The starting design is a 75-residue minibinder set against a hydrolase from Caudoviricetes, the tailed bacteriophages. The target sequence may represent just one domain.

Target: MPPSKKKQKLESDFKSDTLQEIRDRLPGCEILHNDANYIQGIPDTLVVYGPNYGFLEFKRATGAAKQANQEWYIDKFNKMSYASFIQPENKEAVLNELQSALSHPRDTCAPKR

Starting design: QESLLERLSRVYRRNGFRVREVPPPPGEPNVDRVAVAERGRKRFTLKQDKHNRNALYLIIRGPNGDEALPTTAIQ

Modelled complex:
């Protein structure tokens, strides 16, 4: 069996397991897939929980290529709410941060003029 | 079958948002229904895709303007 088939299975299991863990941590959340073909570089996953939202960009491993526009969108959305890259090496830390931010968010929007 | 707009509207209403339906803008033929959810400074506009009940454009109001996100529900 070729090695790429085993690697693809592990990556699919990671995303699937992570999405299920998000549902367990944030019961009643809605998980949405963003269409990167429409807005290049947008994080691929949006989690909606009550009045709050968070973005995740799934990466296969620490050191996987990050496009500059992906980093820009992650930084932008972190100023509005929560956003992060997520890979197996930081999964637990990111899910802890996501759960905290969506359960007890801080208002990061600039004051209206 | 319940649309994504209806599912998200229910979530926002349960969380204290005022959700109101507004006419779809002219020039967007692929948008069936539009709803606006507001609570304090938070505003989300939900533009239901006419042909895919599990897809919509989610407009998020931020400090530097609106961001339109074409999204689909993950089953």

The binder's fifth strand and tail run alongside target residues I31 to D35, pairing backbone to backbone. Its first helix lies over target E30, L32, V48 and G50. Binder F44 and I60 rest on target Y53, L69 meets target F55 and F77, and E67 forms a salt bridge with target K76. All structures and binding changes described here are computed, not measured.

## Design 1: I60->A

Variant I60->A is predicted to be affinity-lowering. In the parent sequence, I60 extends from the fourth strand to target Y53. The variant yields no reliable pose, but alanine is probably too short to cover that ring. The edit is dropped.

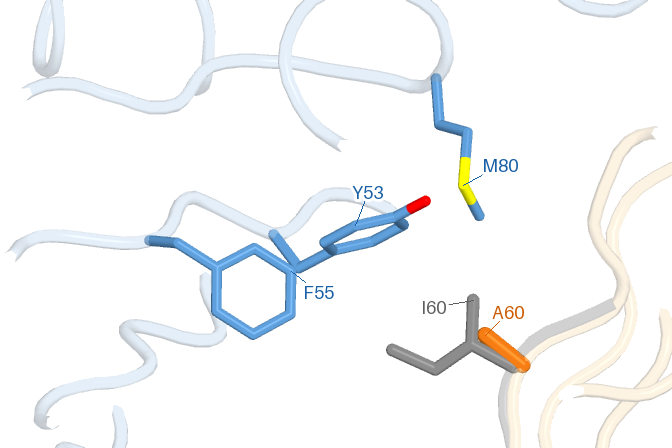
I60->A laid onto the parent's pose near target Y53, F55 and M80, with the old side chain gray, the new one orange and target residues blue. Each close-up shows one of several predicted models, with close polar atoms joined by dashes; the text goes by what most predictions agree on, which may be fewer bonds.

## Design 2: K42->R/I74->V

With K42->R/I74->V, the modelled interaction is essentially undisturbed. Arginine keeps the lysine's hydrogen bonds to target N52 and the P51 backbone, and also leans on P51. In the tail, the shorter valine loses target L19 but holds I31, L32 and H33. Neither edit is kept.

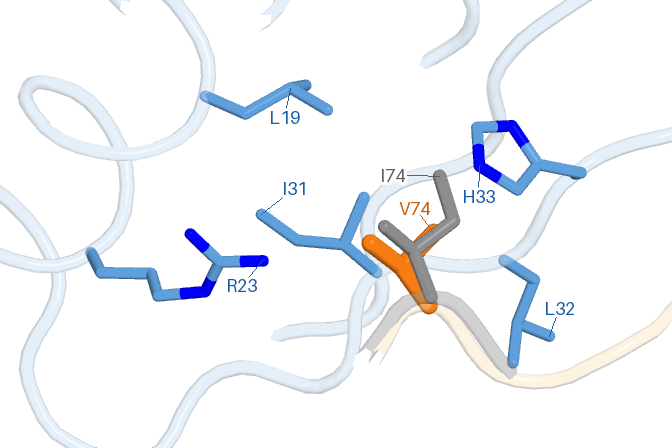
I74->V beside target L19, I31, L32 and H33.

## Design 3: P70->A/T71->V

It seems that P70->A/T71->V is strongly favorable to predicted binding. In the fifth strand, A70 retains the backbone bond to target D35 and the contact with Y38, while losing I39. V71 touches target L32 and N34, as threonine did.

These contacts do not explain the gain. Removing proline may ease the strand's geometry, and valine may suit the nonpolar L32, but the edits arrive together. Both enter the parent sequence.

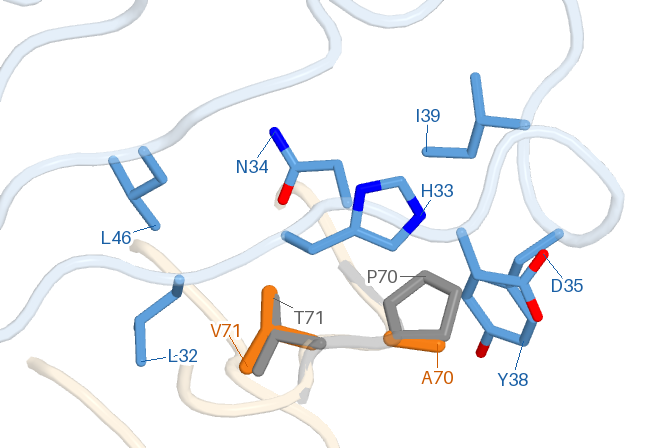
P70->A/T71->V among target L32, N34, D35, Y38 and I39.

## Design 4: N15->W

Predicted binding with N15->W worsens sharply. On the first helix, asparagine fits against target G50 and P51, whereas tryptophan touches only G50. Binder L8, E67 and V71 also lose contacts, suggesting that the bulky ring displaces the binder. N15 stays.

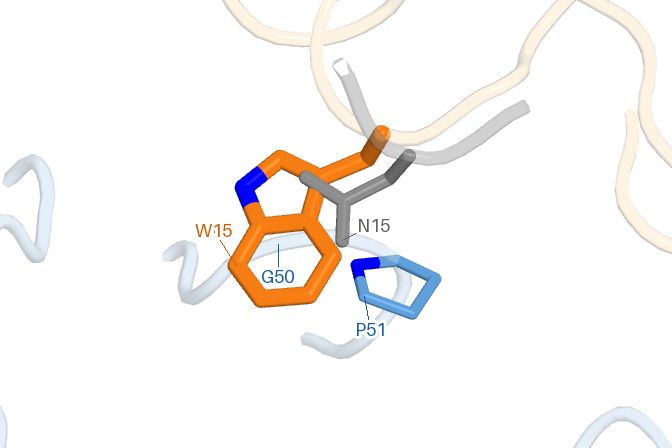
N15->W next to target G50 and P51.

## Design 5: L8->I/Q75->R

Introduced into the binder, L8->I/Q75->R gives a computed affinity that is compromised. Helix residue I8 adds target L32 to the existing E30 contact, and the terminal residue only grazes target R23 in either form. Elsewhere, binder E67 loses its salt bridge to target K76 and its contact with M80. That loss may matter, as may placing two arginines close together. The pair is discarded.

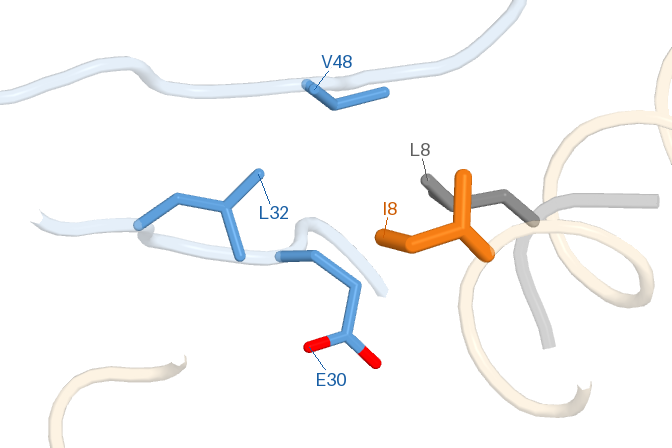
L8->I near target E30, L32 and V48.

## Design 6: T72->R

On the model's reading, T72->R is a gain for binding. Both residues pair with the backbone of target H33, but arginine also lays its side chain against that histidine. The longer reach plausibly adds buried surface to the strand pairing. R72 joins the parent sequence.

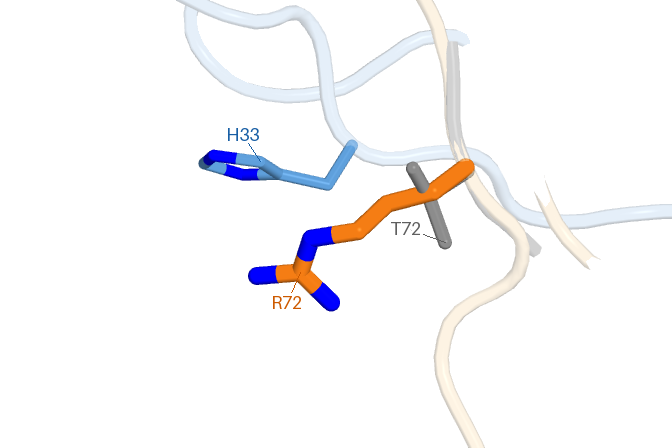
T72->R alongside target H33.

## Design 7: R7->Y/F17->Y/R61->Q/V71->L

Variant R7->Y/F17->Y/R61->Q/V71->L is predicted to be strongly affinity-lowering, and no dependable pose emerges. Tyrosine cannot reproduce R7's salt bridge with target E30, and leucine changes the shape that fits against target L32 and N34. F17, which rests on target P51, gains a hydroxyl, while R61 had scarcely reached target M80. The cause cannot be singled out, and all four are dropped.

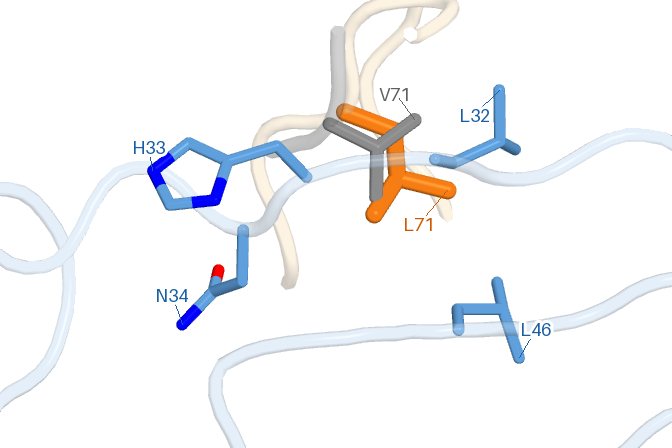
V71->L near target L32, H33, N34 and L46.

## Design 8: V11->R/D49->N/A68->T/I74->V

Due to V11->R/D49->N/A68->T/I74->V, the modelled interaction is reinforced. Helix residue V11 hardly reached the target, but arginine forms a salt bridge with target E30 and a hydrogen bond to the C29 backbone. T68 settles against target Y38, which alanine only brushed. Binder position 49 makes no lasting contact before or after, and V74 again gives up target L19.

The new contacts at 11 and 68 are plausible contributors, though neither is tested alone. All four edits pass into the parent sequence.

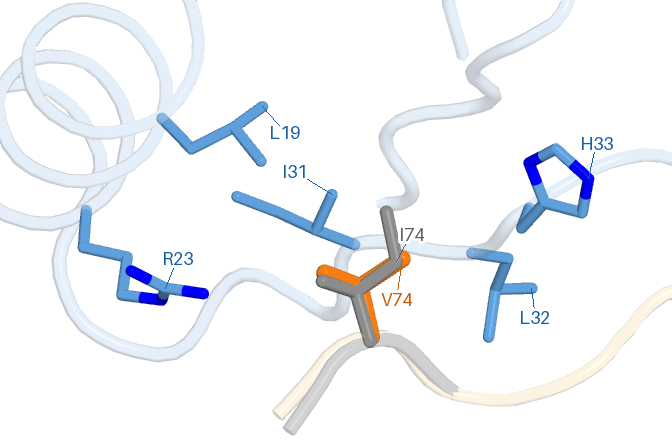
I74->V with target L19, R23, I31, L32 and H33.

## Design 9: A70->M

A70->M, when placed in the parent sequence, appears inconsequential for predicted binding. Methionine keeps the backbone bond to target D35 and the Y38 contact, and adds packing on D35. The position evidently has room for a flexible side chain without rewarding it. A70 remains.

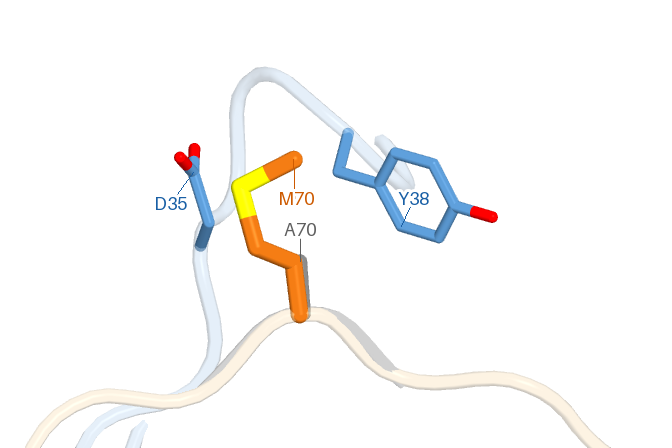
A70->M beside target D35 and Y38.

## Design 10: L8->Y/L69->R/A70->W/V74->D

Predicted binding with L8->Y/L69->R/A70->W/V74->D worsens greatly, and the complex cannot be placed with confidence. Charges replace two nonpolar residues: L69, which sits on target I42 and F55, and V74, which sits on target I31, L32 and H33. Burying either charge is likely costly. The large rings at 8 and 70 could also crowd target E30 and Y38. None is retained.

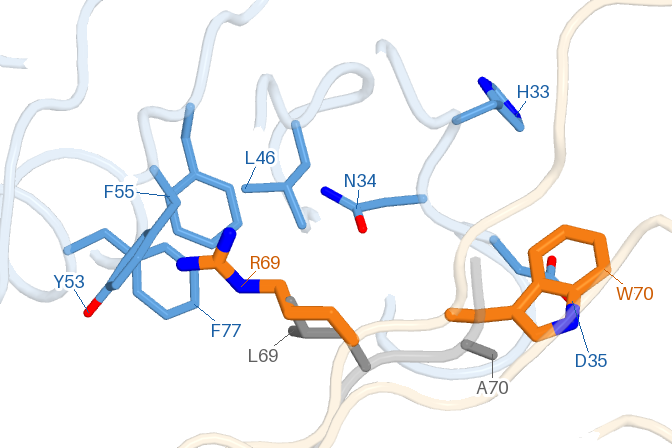
A70->W/L69->R laid onto the parent's pose near target D35, L46, F55 and F77.

## Design 11: L58->I

Introduced into the binder, L58->I gives an expected affinity that is conserved. From the fourth strand, both isomers only skim target L46, so the shift in branching probably changes little at the interface. L58 stays.

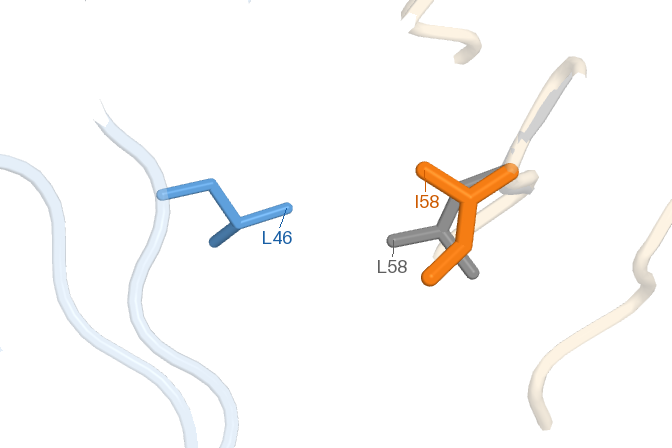
L58->I near target L46.

## Design 12: V71->T/V74->I

As modelled, V71->T/V74->I is a non-event for binding. Threonine keeps the packing on target L32 and N34 and adds hydrogen bonds to N34 and the H33 backbone. Isoleucine regains target L19. Both are the starting residues, so the earlier gains do not appear to require these two valines. The parent sequence is unchanged.

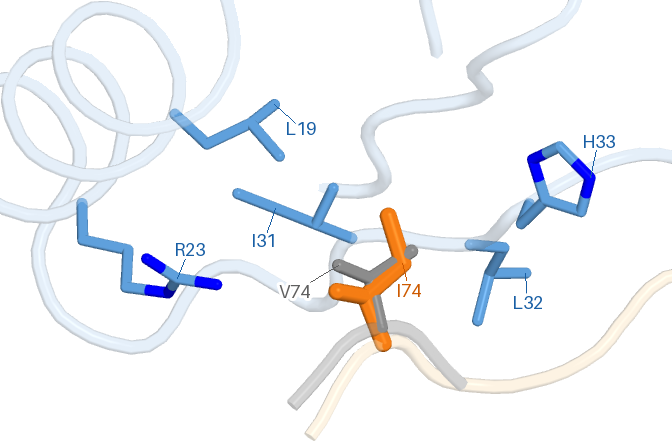
V74->I among target L19, I31, L32 and H33.

## Design 13: R72->W

Variant R72->W is predicted to be affinity-preserving. Tryptophan maintains the backbone bond and packing at target H33 and also reaches D35. Since an uncharged ring does as well, arginine's advantage over threonine probably comes from covering H33 rather than from charge. R72 is kept.

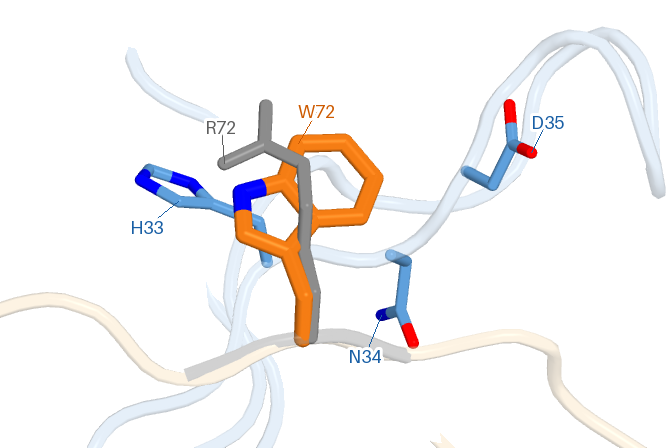
R72->W beside target H33, N34 and D35.

## Design 14: Y12->K/L58->Q

Due to Y12->K/L58->Q, the computed interaction is severely undermined, leaving no trustworthy pose. Y12 had rested on target V48, and L58 lay just at the edge of target L46. Charged or polar replacements may suit these nonpolar surfaces poorly, or may weaken the binder's own core. Both are set aside.

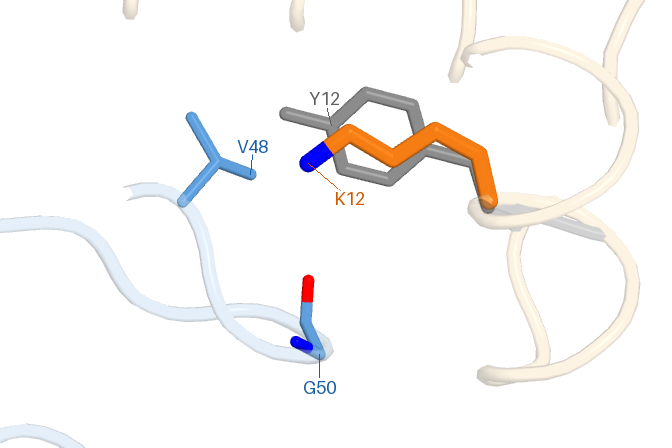
Y12->K laid onto the parent's pose near target V48 and G50.

## Design 15: R11->Y

It seems that R11->Y is inconsequential for predicted binding. The salt bridge to target E30 and the bond to C29 disappear. Tyrosine instead lies against target E30, V48 and Y49 and hydrogen-bonds to the Y49 and G50 backbone. One set of contacts apparently compensates for the other. R11 remains.

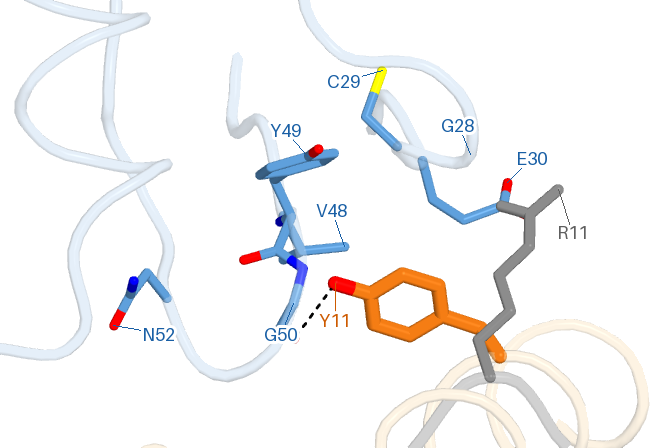
R11->Y near target C29, E30, V48, Y49 and G50.

## Design 16: L8->Q/R41->K/K42->M/V74->T

Predicted binding with L8->Q/R41->K/K42->M/V74->T holds. Q8 loosens the contact with target E30, and loop residue 41 goes from no stable contact to brushing target C109. M42 still meets target P51 and adds T108. Threonine, shaped much like valine, preserves the tail's contacts and adds hydrogen bonds to target R23 and the I31 backbone. Small gains and losses may cancel, and the set is not adopted.

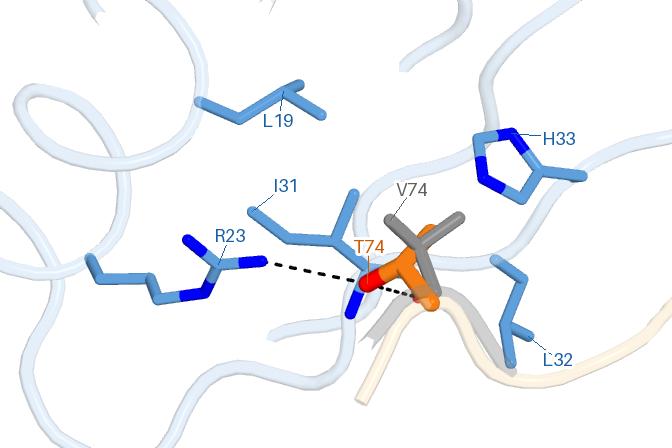
V74->T with target R23, I31, L32 and H33.

## Design 17: T68->A/L69->S/V71->R/A73->E

Introduced together, T68->A/L69->S/V71->R/A73->E give a predicted affinity that is badly compromised, with no credible pose. All lie in the fifth strand. The smaller residues at 68 and 69 would uncover target Y38, I42 and F55. Arginine brings bulk and charge to target L32 and N34, and glutamate replaces an alanine close to target E30. Any of these could disrupt the pairing, and none is kept.

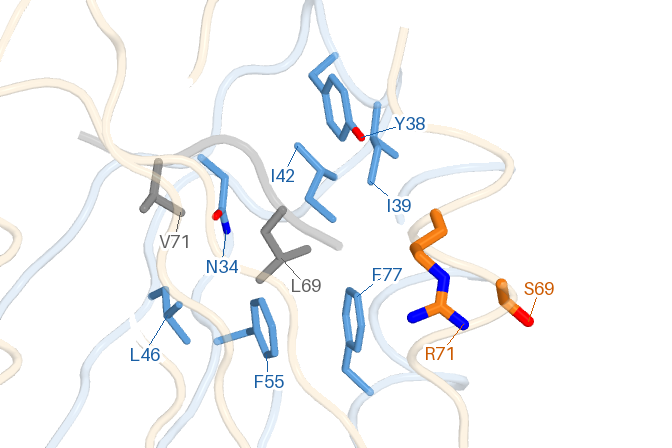
L69->S/V71->R laid onto the parent's pose near target N34, I42, L46 and F55.

## Design 18: R39->K/Y57->F

In the model's view, R39->K/Y57->F makes little difference to binding. On the second strand, lysine loses the arginine's contact with target P51. On the fourth, phenylalanine meets target Y38 as tyrosine did, suggesting that the hydroxyl is dispensable. The parent sequence stands.

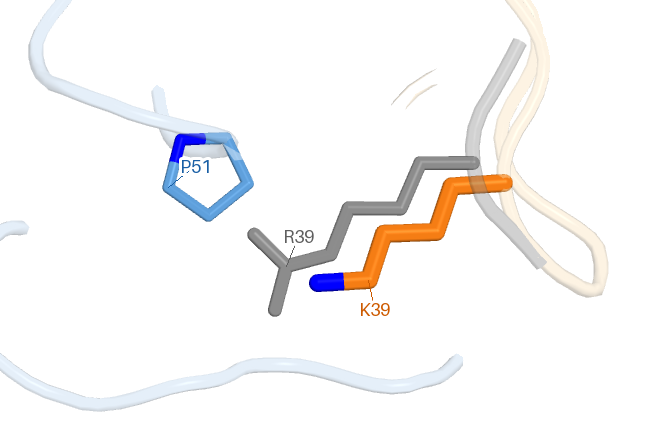
R39->K near target P51.

## Design 19: N15->S/R72->H

Variant N15->S/R72->H is predicted to be affinity-preserving. Serine keeps the contact with target G50, consistent with a site that prefers compact residues. Histidine retains both the backbone bond and the packing at target H33. Neither edit is carried forward.

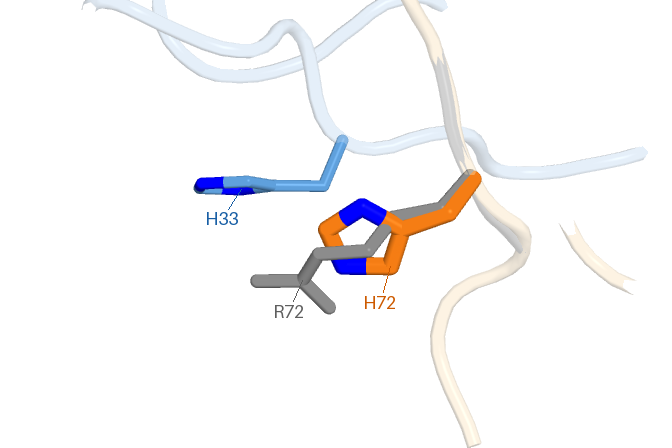
R72->H alongside target H33.

## The resulting binder

The best overall is design 8, which carries V11->R/D49->N/A68->T/P70->A/T71->V/T72->R/I74->V. It is predicted to bind far better than the starting design, with a confidently modelled interface.

Final sequence: QESLLERLSRRYRRNGFRVREVPPPPGEPNVDRVAVAERGRKRFTLKQNKHNRNALYLIIRGPNGDETLAVRAVQ

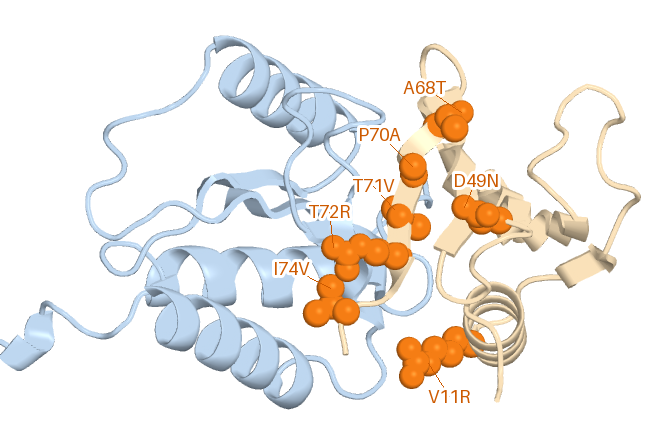
The final complex, with the target pale blue, the binder pale orange and side chains that differ from the start as orange spheres.

## What this target wants

The predictions favor a binder whose positions 70, 72 and 74 pair with the backbone of target D35, H33 and I31. Alanine or methionine serves at 70, and valine or threonine at 71. Position 72 benefits from a side chain that covers target H33, such as arginine, tryptophan or histidine. Position 74 accepts the beta-branched isoleucine, valine and threonine.

Beside this strand, the predictions favor nonpolar contacts: binder I60 on target Y53, L69 on target I42 and F55, and an aromatic residue at 57 on target Y38. On the helix, arginine or tyrosine at 11 engages target E30, while asparagine or serine at 15 fits against target G50.

The clearest changes to avoid are alanine at 60 and tryptophan at 15. Replacing R7, putting polar residues at 12, 58 or 69, and placing charges at 71, 73 or 74 also look risky, although each appears only in combination with other edits.